User: The target is a Nocardia WXG100 family type VII secretion target, whose most distinctive site residue is a tryptophan in a loop beside a largely nonpolar helical surface. How can a two-helix, 65-residue minibinder be improved against it?

Target sequence: MSRHRVDTEALDALNAQLRGLLGFTDDQLTQIQQRMNLLHNGHGTSGPWTGDTADAARTTMDTWNAGAQKMRDGLAKMEAAGKTAHDSYTSTFAAILARLDRGPAPEGGPR

Starting binder: SNEKLKELAEEIKKFLKERKEEQKKEEEAAGGDEDPAEDLMRLIKRSKKLLKDVIKYYKKYVEAL

This is the structural model for those sequences.
């Protein structure tokens, strides 16, 4: 943890960039979710996309959506409170990162 | 410190610009009909890498405070 207060102007600039990055990520997630739902239900194709690969992709995206929402919530809380809540959100993001690194590939993974 | 915060903001801004440029180049290169499921899996893989980097930048933000 840093030992000094930060300027509101510098923090505002950084928060604007983080918010932009999260917005770009959210747009990607939204596109993927919409395409996945259409493929799963058969819309836009001659049959529904189902099976183990489709199920793994959906599970991964559900985890990702939950993590993205927690990141937005954490950013909003940090904007409002400075550093007060960051320890709990840092632990939360570490858990999300671990889940995303595993992905939908069930091929015997790392140790 | 304020210098660390400003440097991180610029780093994230550059990262975003590069990602948007890469996405544009990939869209320009993808001119044919692709299997929708394979295209979707490619998007998922790329976005997984993106989210990993986003979480990394958030950790750097916390450490800079």
């Amino acid at each position: 943890m840093s030992r000094h207060r930060v300027d509101t102007e510098a923090l505002d600039a950084l928060n604007a960039q983080l918010r932009g990055l999260l917005g770009f990520t959210d747009d990607q997630l939204t596109q993927i979710q919409q395409r996945m739902n259409l493929l799963h239900n058969g819309h836009g194709t001659s049959g529904p996309w189902t099976g183990d690969t489709a199920d793994a992709a959906r599970t991964t995206m559900d985890t990702w959506n939950a993590g993205a929402q927690k990141m937005r919530d954490g950013l909003a809380k940090m904007e409002a409170a400075g550093k007060t809540a960051h320890d709990s959100y840092t632990s939360t993001f570490a858990a999300i990162l671990a889940r995303l690194d595993r992905g939908p590939a069930p091929e015997g993974g790392p140790r | 410190s304020n210098e660390k915060l400003k440097e991180l903001a610029e780093e994230i801004k550059k990262f975003l610009k590069e990602r948007k440029e890469e996405q544009k180049k990939e869209e320009e290169a993808a001119g044919g009909d692709e299997d929708p499921a394979e295209d979707l899996m490619r998007l998922i893989k790329r976005s997984k890498k993106l989210l990993k980097d986003v979480i990394k930048y958030y950790k750097k933000y916390v450490e800079a405070l």

Reply: Each variant edits the incumbent, the best design so far, and is compared with it. All structures and outcomes here are computed predictions, untested by experiment.

User: What do L40E and Y58F do, both in the binder's second helix?

Reply: The variant scores below the starting design, which stays. L40 nestles among target I32, R35, M36, L39 and W49, the loop tryptophan; glutamate keeps only M36. F58 gives up target Y89 but adds L18, L22 and L75. Charge in a greasy patch is the likelier cost, though neither edit is isolated.

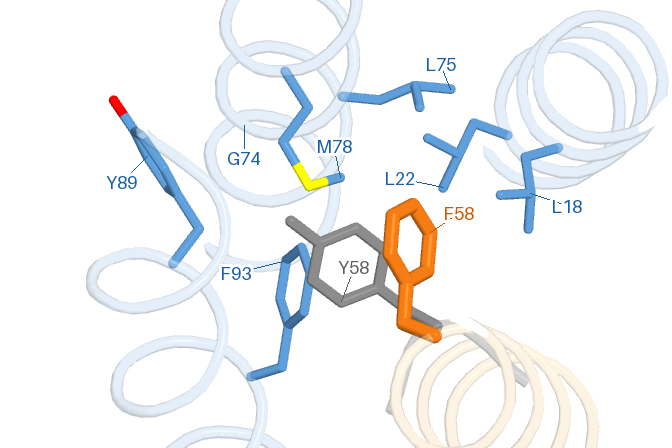
Y58F near target L18, L22, M78 and F93, with the old side chain gray, the new orange and target residues blue. These views use one predicted model apiece and draw its polar contacts as dashes; some don't hold up in repeat predictions, and the text doesn't count them.

User: And L5Q with D39E?

Reply: This pair is predicted to be advantageous and becomes the incumbent. In the first helix, Q5 keeps leucine's contacts with target A10 and L14, and its amide adds a hydrogen bond to the L11 backbone, a plausible gain. E39 preserves the salt bridge to target R35.

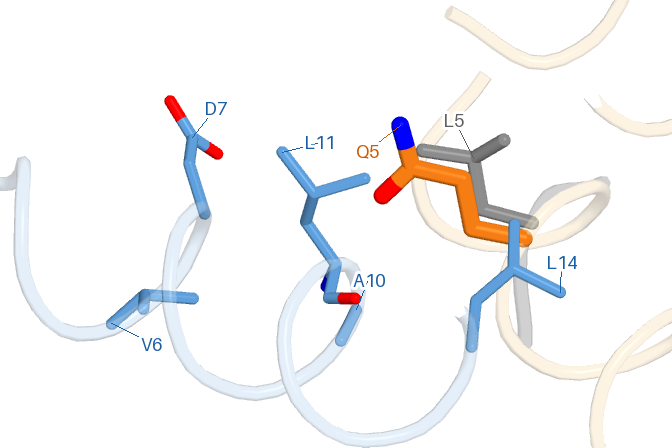
L5Q beside target A10, L11 and L14.

User: What about Q23E and L51E?

Reply: They score level with the incumbent and are not kept. E23 still hydrogen-bonds to target Q28. E51 loses leucine's hold on target W64 and L100, and the contacts don't explain why that costs nothing overall.

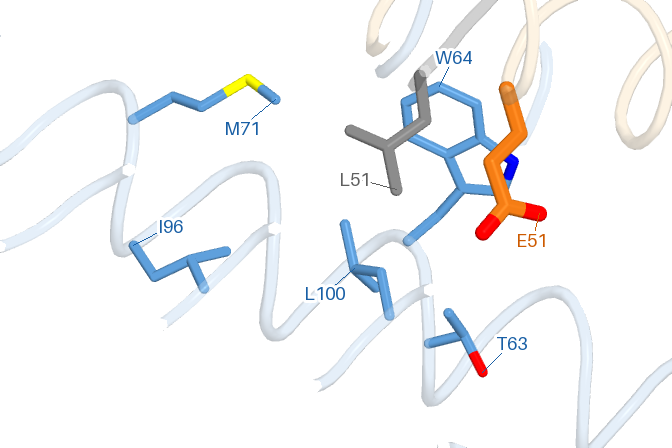
L51E near target W64, M71 and L100.

User: L16I and L50M?

Reply: Both together are predicted to be tolerated, so the incumbent stands. I16 still touches target L21 and F24, and M50 still meets F24, T25 and Q28. These spots seem to accept similar nonpolar shapes.

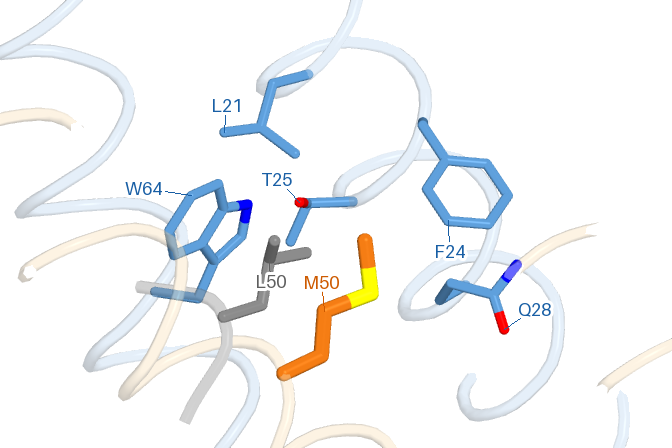
L50M against target F24, T25 and Q28.

User: How do L40Y and Y57M fare?

Reply: The score is about unchanged, and neither is adopted. Y40 lets go of target I32 but retains M36, L39 and W49 and hydrogen-bonds to the A57 backbone. Unlike glutamate, a ring can apparently cover this patch. M57 rests on target L21 as tyrosine does.

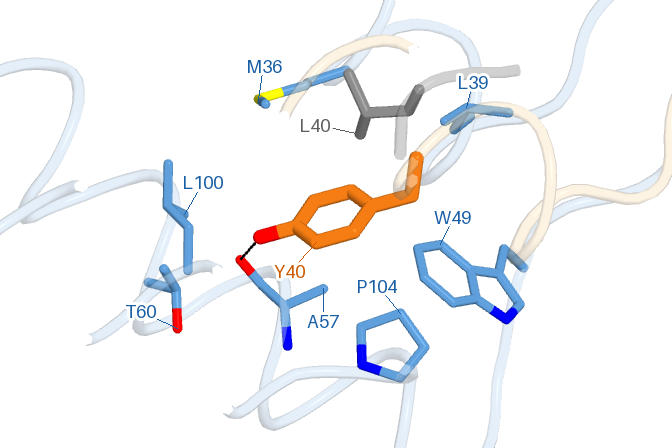
L40Y near target M36, W49 and A57, with the old binder laid onto the new pose.

User: What happens with E39D and K45R?

Reply: The variant ties with the incumbent, which remains. Either acid pairs with target R35, and neither base at binder position 45 makes lasting contact. This suggests that L5Q supplies the earlier gain.

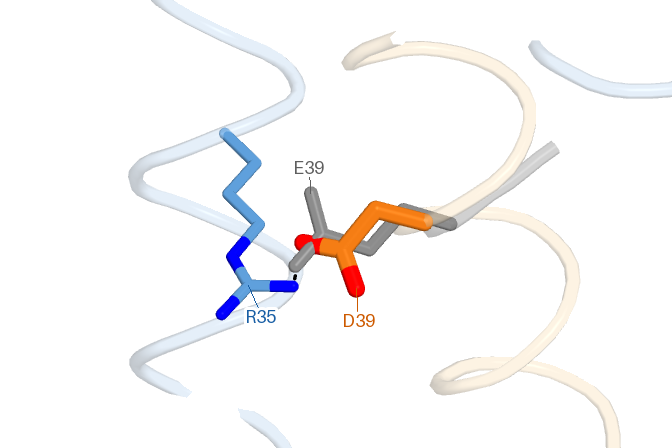
E39D beside target R35.

User: R19V and Y61N?

Reply: These are predicted to be severely damaging and are dropped. No reliable pose emerges. In the incumbent, R19 lies on target F24, while Y61 spans L14, L18, L75 and M78 and hydrogen-bonds to N15. Asparagine is probably too small and polar to replace that ring, although R19V may contribute.

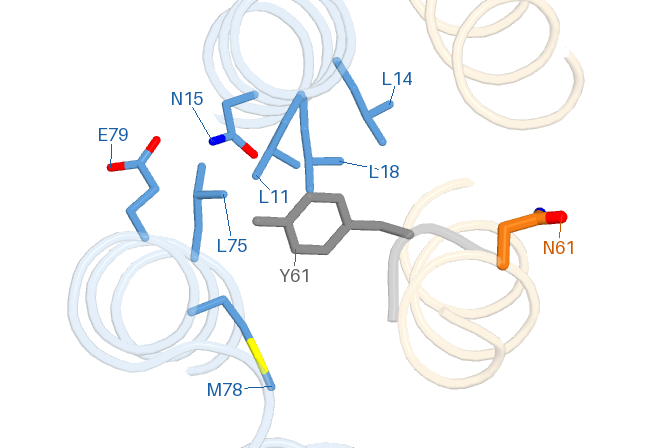
Y61N near target L14, N15, L18 and M78, with the variant laid onto the earlier pose.

User: What of A9I with L65Q?

Reply: By the score it is far inferior, and it is discarded. I9 touches target A13 as well as L14, but binder Q5 loses its packing on target L11, perhaps through crowding. At the binder's end, Q65 abandons leucine's nonpolar contact with target M78. Either could be responsible.

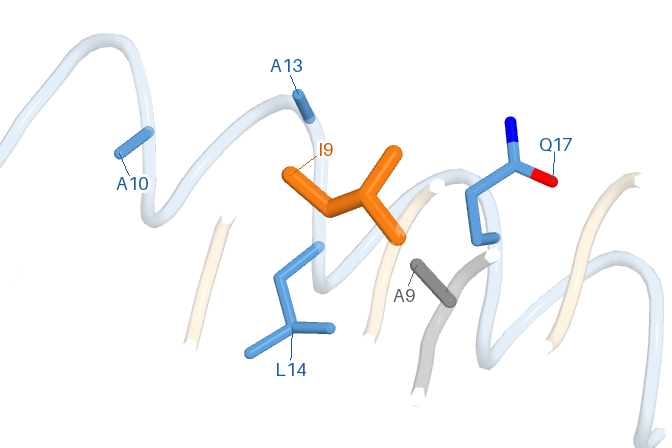
A9I facing target A13 and L14.

User: K45R again, with I55V?

Reply: That is predicted to be tolerated, without displacing the incumbent. R45 again has no stable partner. The shorter V55 keeps target F93 and releases L97, a contact that appears dispensable.

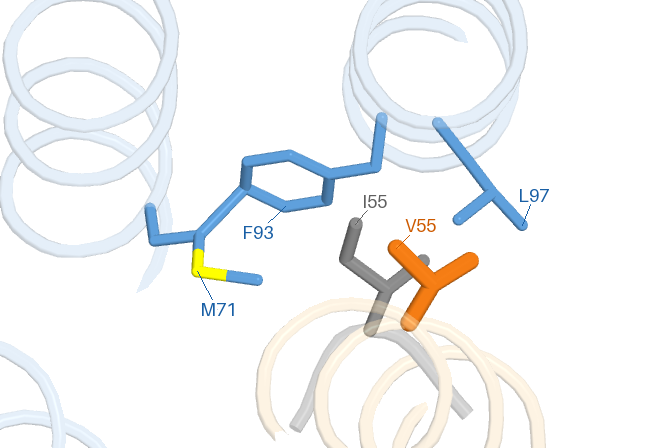
I55V near target F93 and L97.

User: And A37E with L51Y?

Reply: It scores above the incumbent and takes its place. A37 only grazes target L39, whereas E37 lies against W49 and hydrogen-bonds to it, as suits a tryptophan's ring NH. Y51 keeps target W64 and trades L100 for M71. Binder M41 and K48 also gain contact with target W49 and W64, respectively. Better coverage of the tryptophans may explain the result, but the credit cannot be divided.

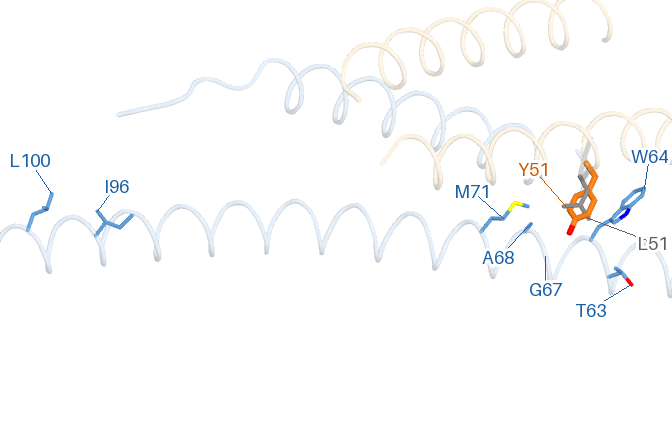
L51Y beside target W64, M71 and L100.

User: R19L and I55Y?

Reply: This variant is inferior by the score and is left behind. L19 still meets target F24. Y55 leaves target M71 for F93, A94 and L97, while binder Q23 loses its hydrogen bond to target Q28 and binder K48 slips off W64. The bulkier ring may shift the fit.

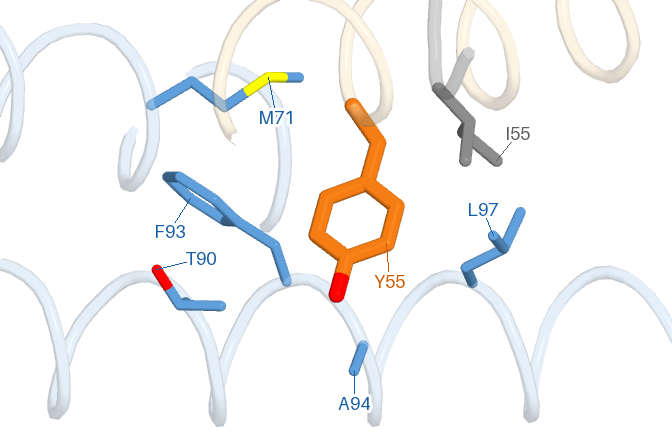
I55Y near target M71, F93, A94 and L97.

User: What do L16K and S47A do?

Reply: They are superior by the score, and both carry forward. K16 gives up target G20 and F24, but its long chain stays on L21 and it hydrogen-bonds to both the side chain and backbone of Q17. A47 touches target W64 as serine does; shedding a hydroxyl may suit that aromatic face, and alanine favors helices.

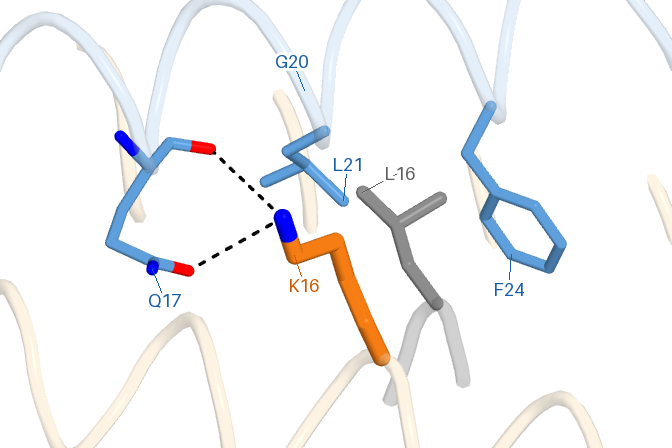
L16K near target Q17, L21 and F24.

User: K16E with V62A?

Reply: The pair scores below the incumbent and is not retained. E16 touches target L21 and F24 but loses the Q17 hydrogen bonds, since a carboxylate cannot donate them. The smaller A62 meets target H86 instead of F93. Both changes could matter.

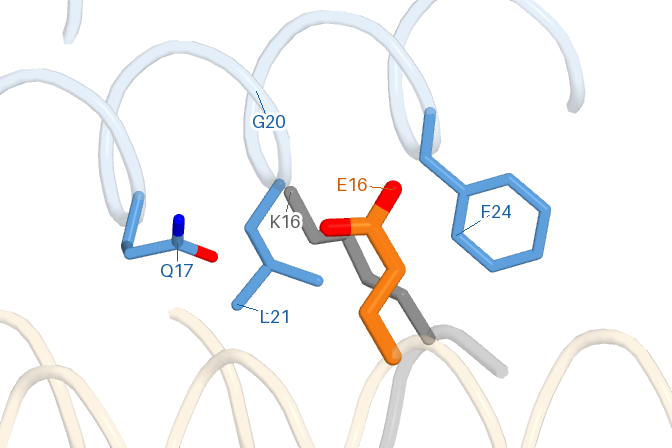
K16E near target Q17, L21 and F24.

User: L50I and Y58F?

Reply: The score hardly moves, so the incumbent holds. I50 keeps target F24 and Q28 but not T25. F58 adds target L22, L75 and F93 to L18, M71 and L97. The hydroxyl seems unnecessary, which points toward L40E as the trouble in the first variant.

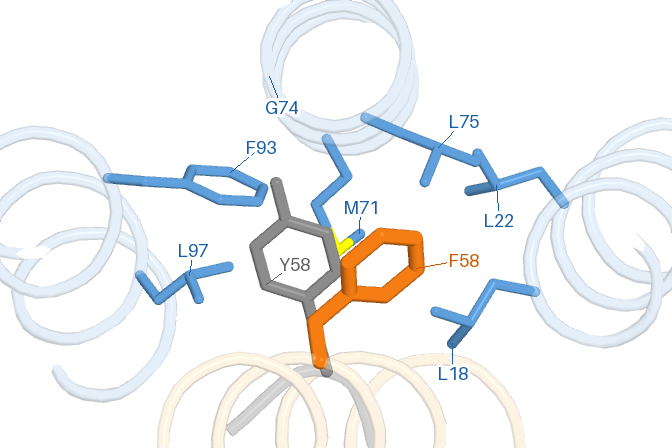
Y58F among target L18, L22, M71, L75 and F93.

User: And Y58F paired with K16L?

Reply: It scores on a par with the incumbent, which is kept. F58 makes the same wider contacts, while L16 exchanges the bonds to target Q17 for packing on G20 and F24. Lysine thus looks replaceable, and S47A may account for the earlier gain, unless F58 masks a loss.

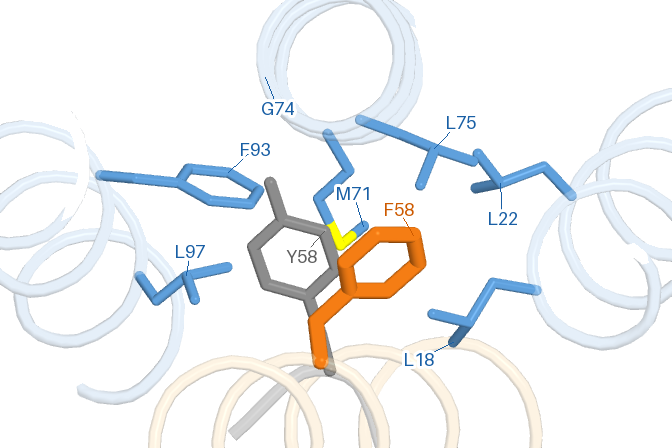
Y58F with target L18, M71, F93 and L97.

User: N2F and A9T?

Reply: The prediction is that they are damaging, so they are set aside. F2 forfeits asparagine's hydrogen bond to target D7 and finds no replacement. T9 bonds to the target L14 backbone, yet binder Q5 loses target A10 and binder K16 loses its bond to the Q17 backbone. A branched residue may disturb this close approach.

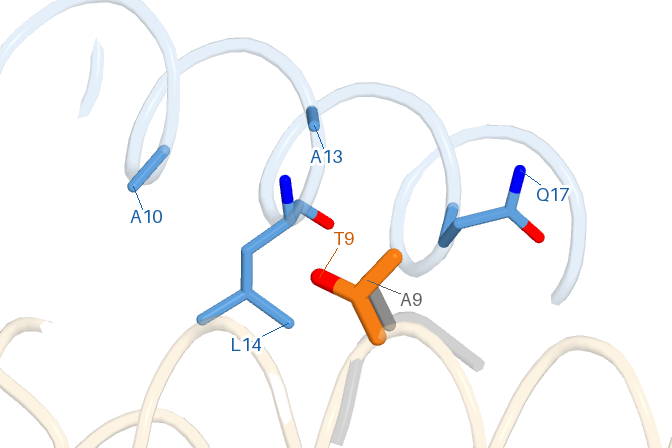
A9T near target A10, L14 and Q17.

User: What about V54I and Y61R?

Reply: They score far below the incumbent and are rejected. The model gives no trustworthy pose. V54 normally sits against target L21 and M71, and isoleucine is a modest enlargement. Arginine replaces the Y61 ring with a charge among target leucines and M78. As with Y61N, losing tyrosine is the stronger suspect.

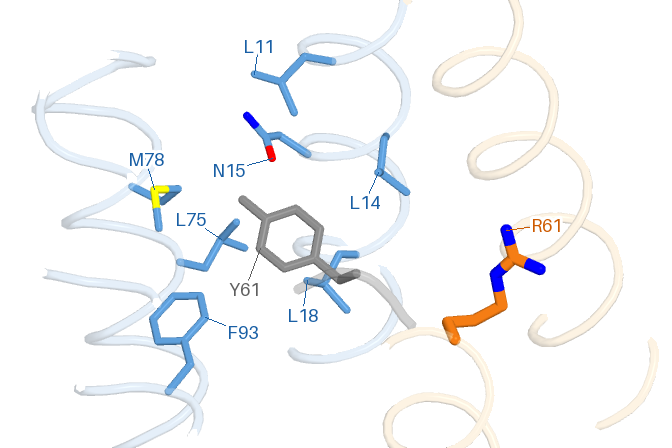
Y61R near target L14, L18, L75 and M78, with the variant laid onto the earlier pose.

User: L50V and Y58E?

Reply: This combination is predicted to be heavily damaging, and the incumbent stays. V50 loses target Q28. E58 leaves target L18, M71 and L97 and touches only F93, while binder Y61 and L65 lose target L75 and M78, respectively. Since phenylalanine is tolerated, this nonpolar pocket probably disfavors a charge in place of a ring.

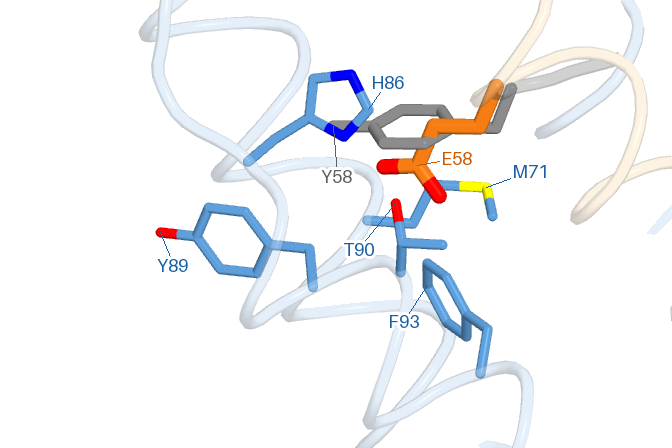
Y58E near target M71 and F93, with the old binder laid onto the new pose.

User: Q5R with A9T?

Reply: By the score the variant is inferior, and it is not taken up. R5 keeps target A10, L11 and L14 but lacks the hydrogen bond to the L11 backbone. T9 again bonds to target L14, and binder K16 again loses its bond to the Q17 backbone. Every variant enlarging A9 scores lower, though each carries another edit.

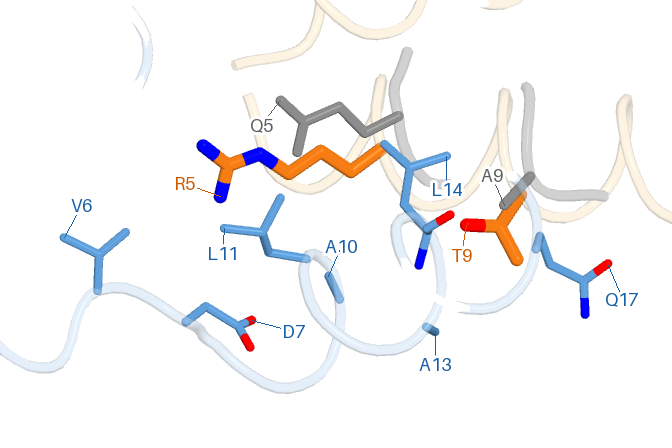
Q5R and A9T near target A10, L11, L14 and Q17.

User: Which design is best overall?

Reply: The one carrying L5Q, L16K, A37E, D39E, S47A and L51Y. It scores far above the start, with a confidently predicted interface.

Final binder: SNEKQKELAEEIKKFKKERKEEQKKEEEAAGGDEDPEEELMRLIKRAKKLYKDVIKYYKKYVEAL

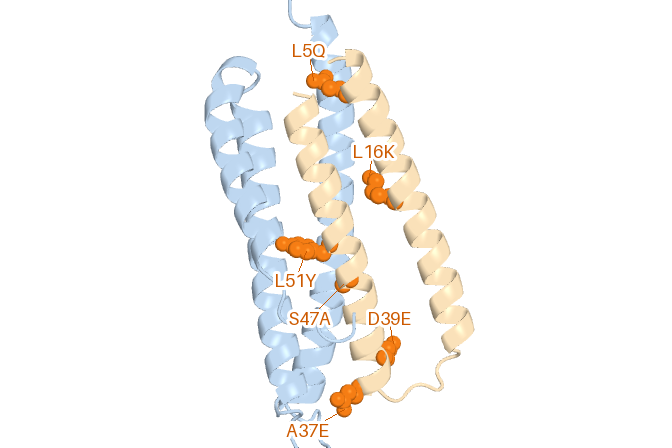
The final complex, with the target pale blue, the binder pale orange and side chains that differ from the start as orange spheres.

User: What does this target want from a binder?

Reply: The predictions favor aromatic anchors on its nonpolar surface: tyrosine at binder 61, against target L14, N15, L18, L75 and M78, and tyrosine or phenylalanine at 58, against L18 and M71. Binder 40 suits leucine or tyrosine, and 50 leucine, methionine or isoleucine. Around the target's tryptophans, they favor binder E37 at W49, with A47 and Y51 at W64. At the edges, they favor binder N2 bonding to target D7, Q5 bonding to the L11 backbone, and an acid at 39 facing R35; binder 16 takes lysine or leucine.

They disfavor acids at binder 40 and 58, replacing Y61 with asparagine or arginine, enlarging A9 and, less clearly, shrinking V62 or making L65 polar. Because the edits come in pairs, each single-position preference remains an inference.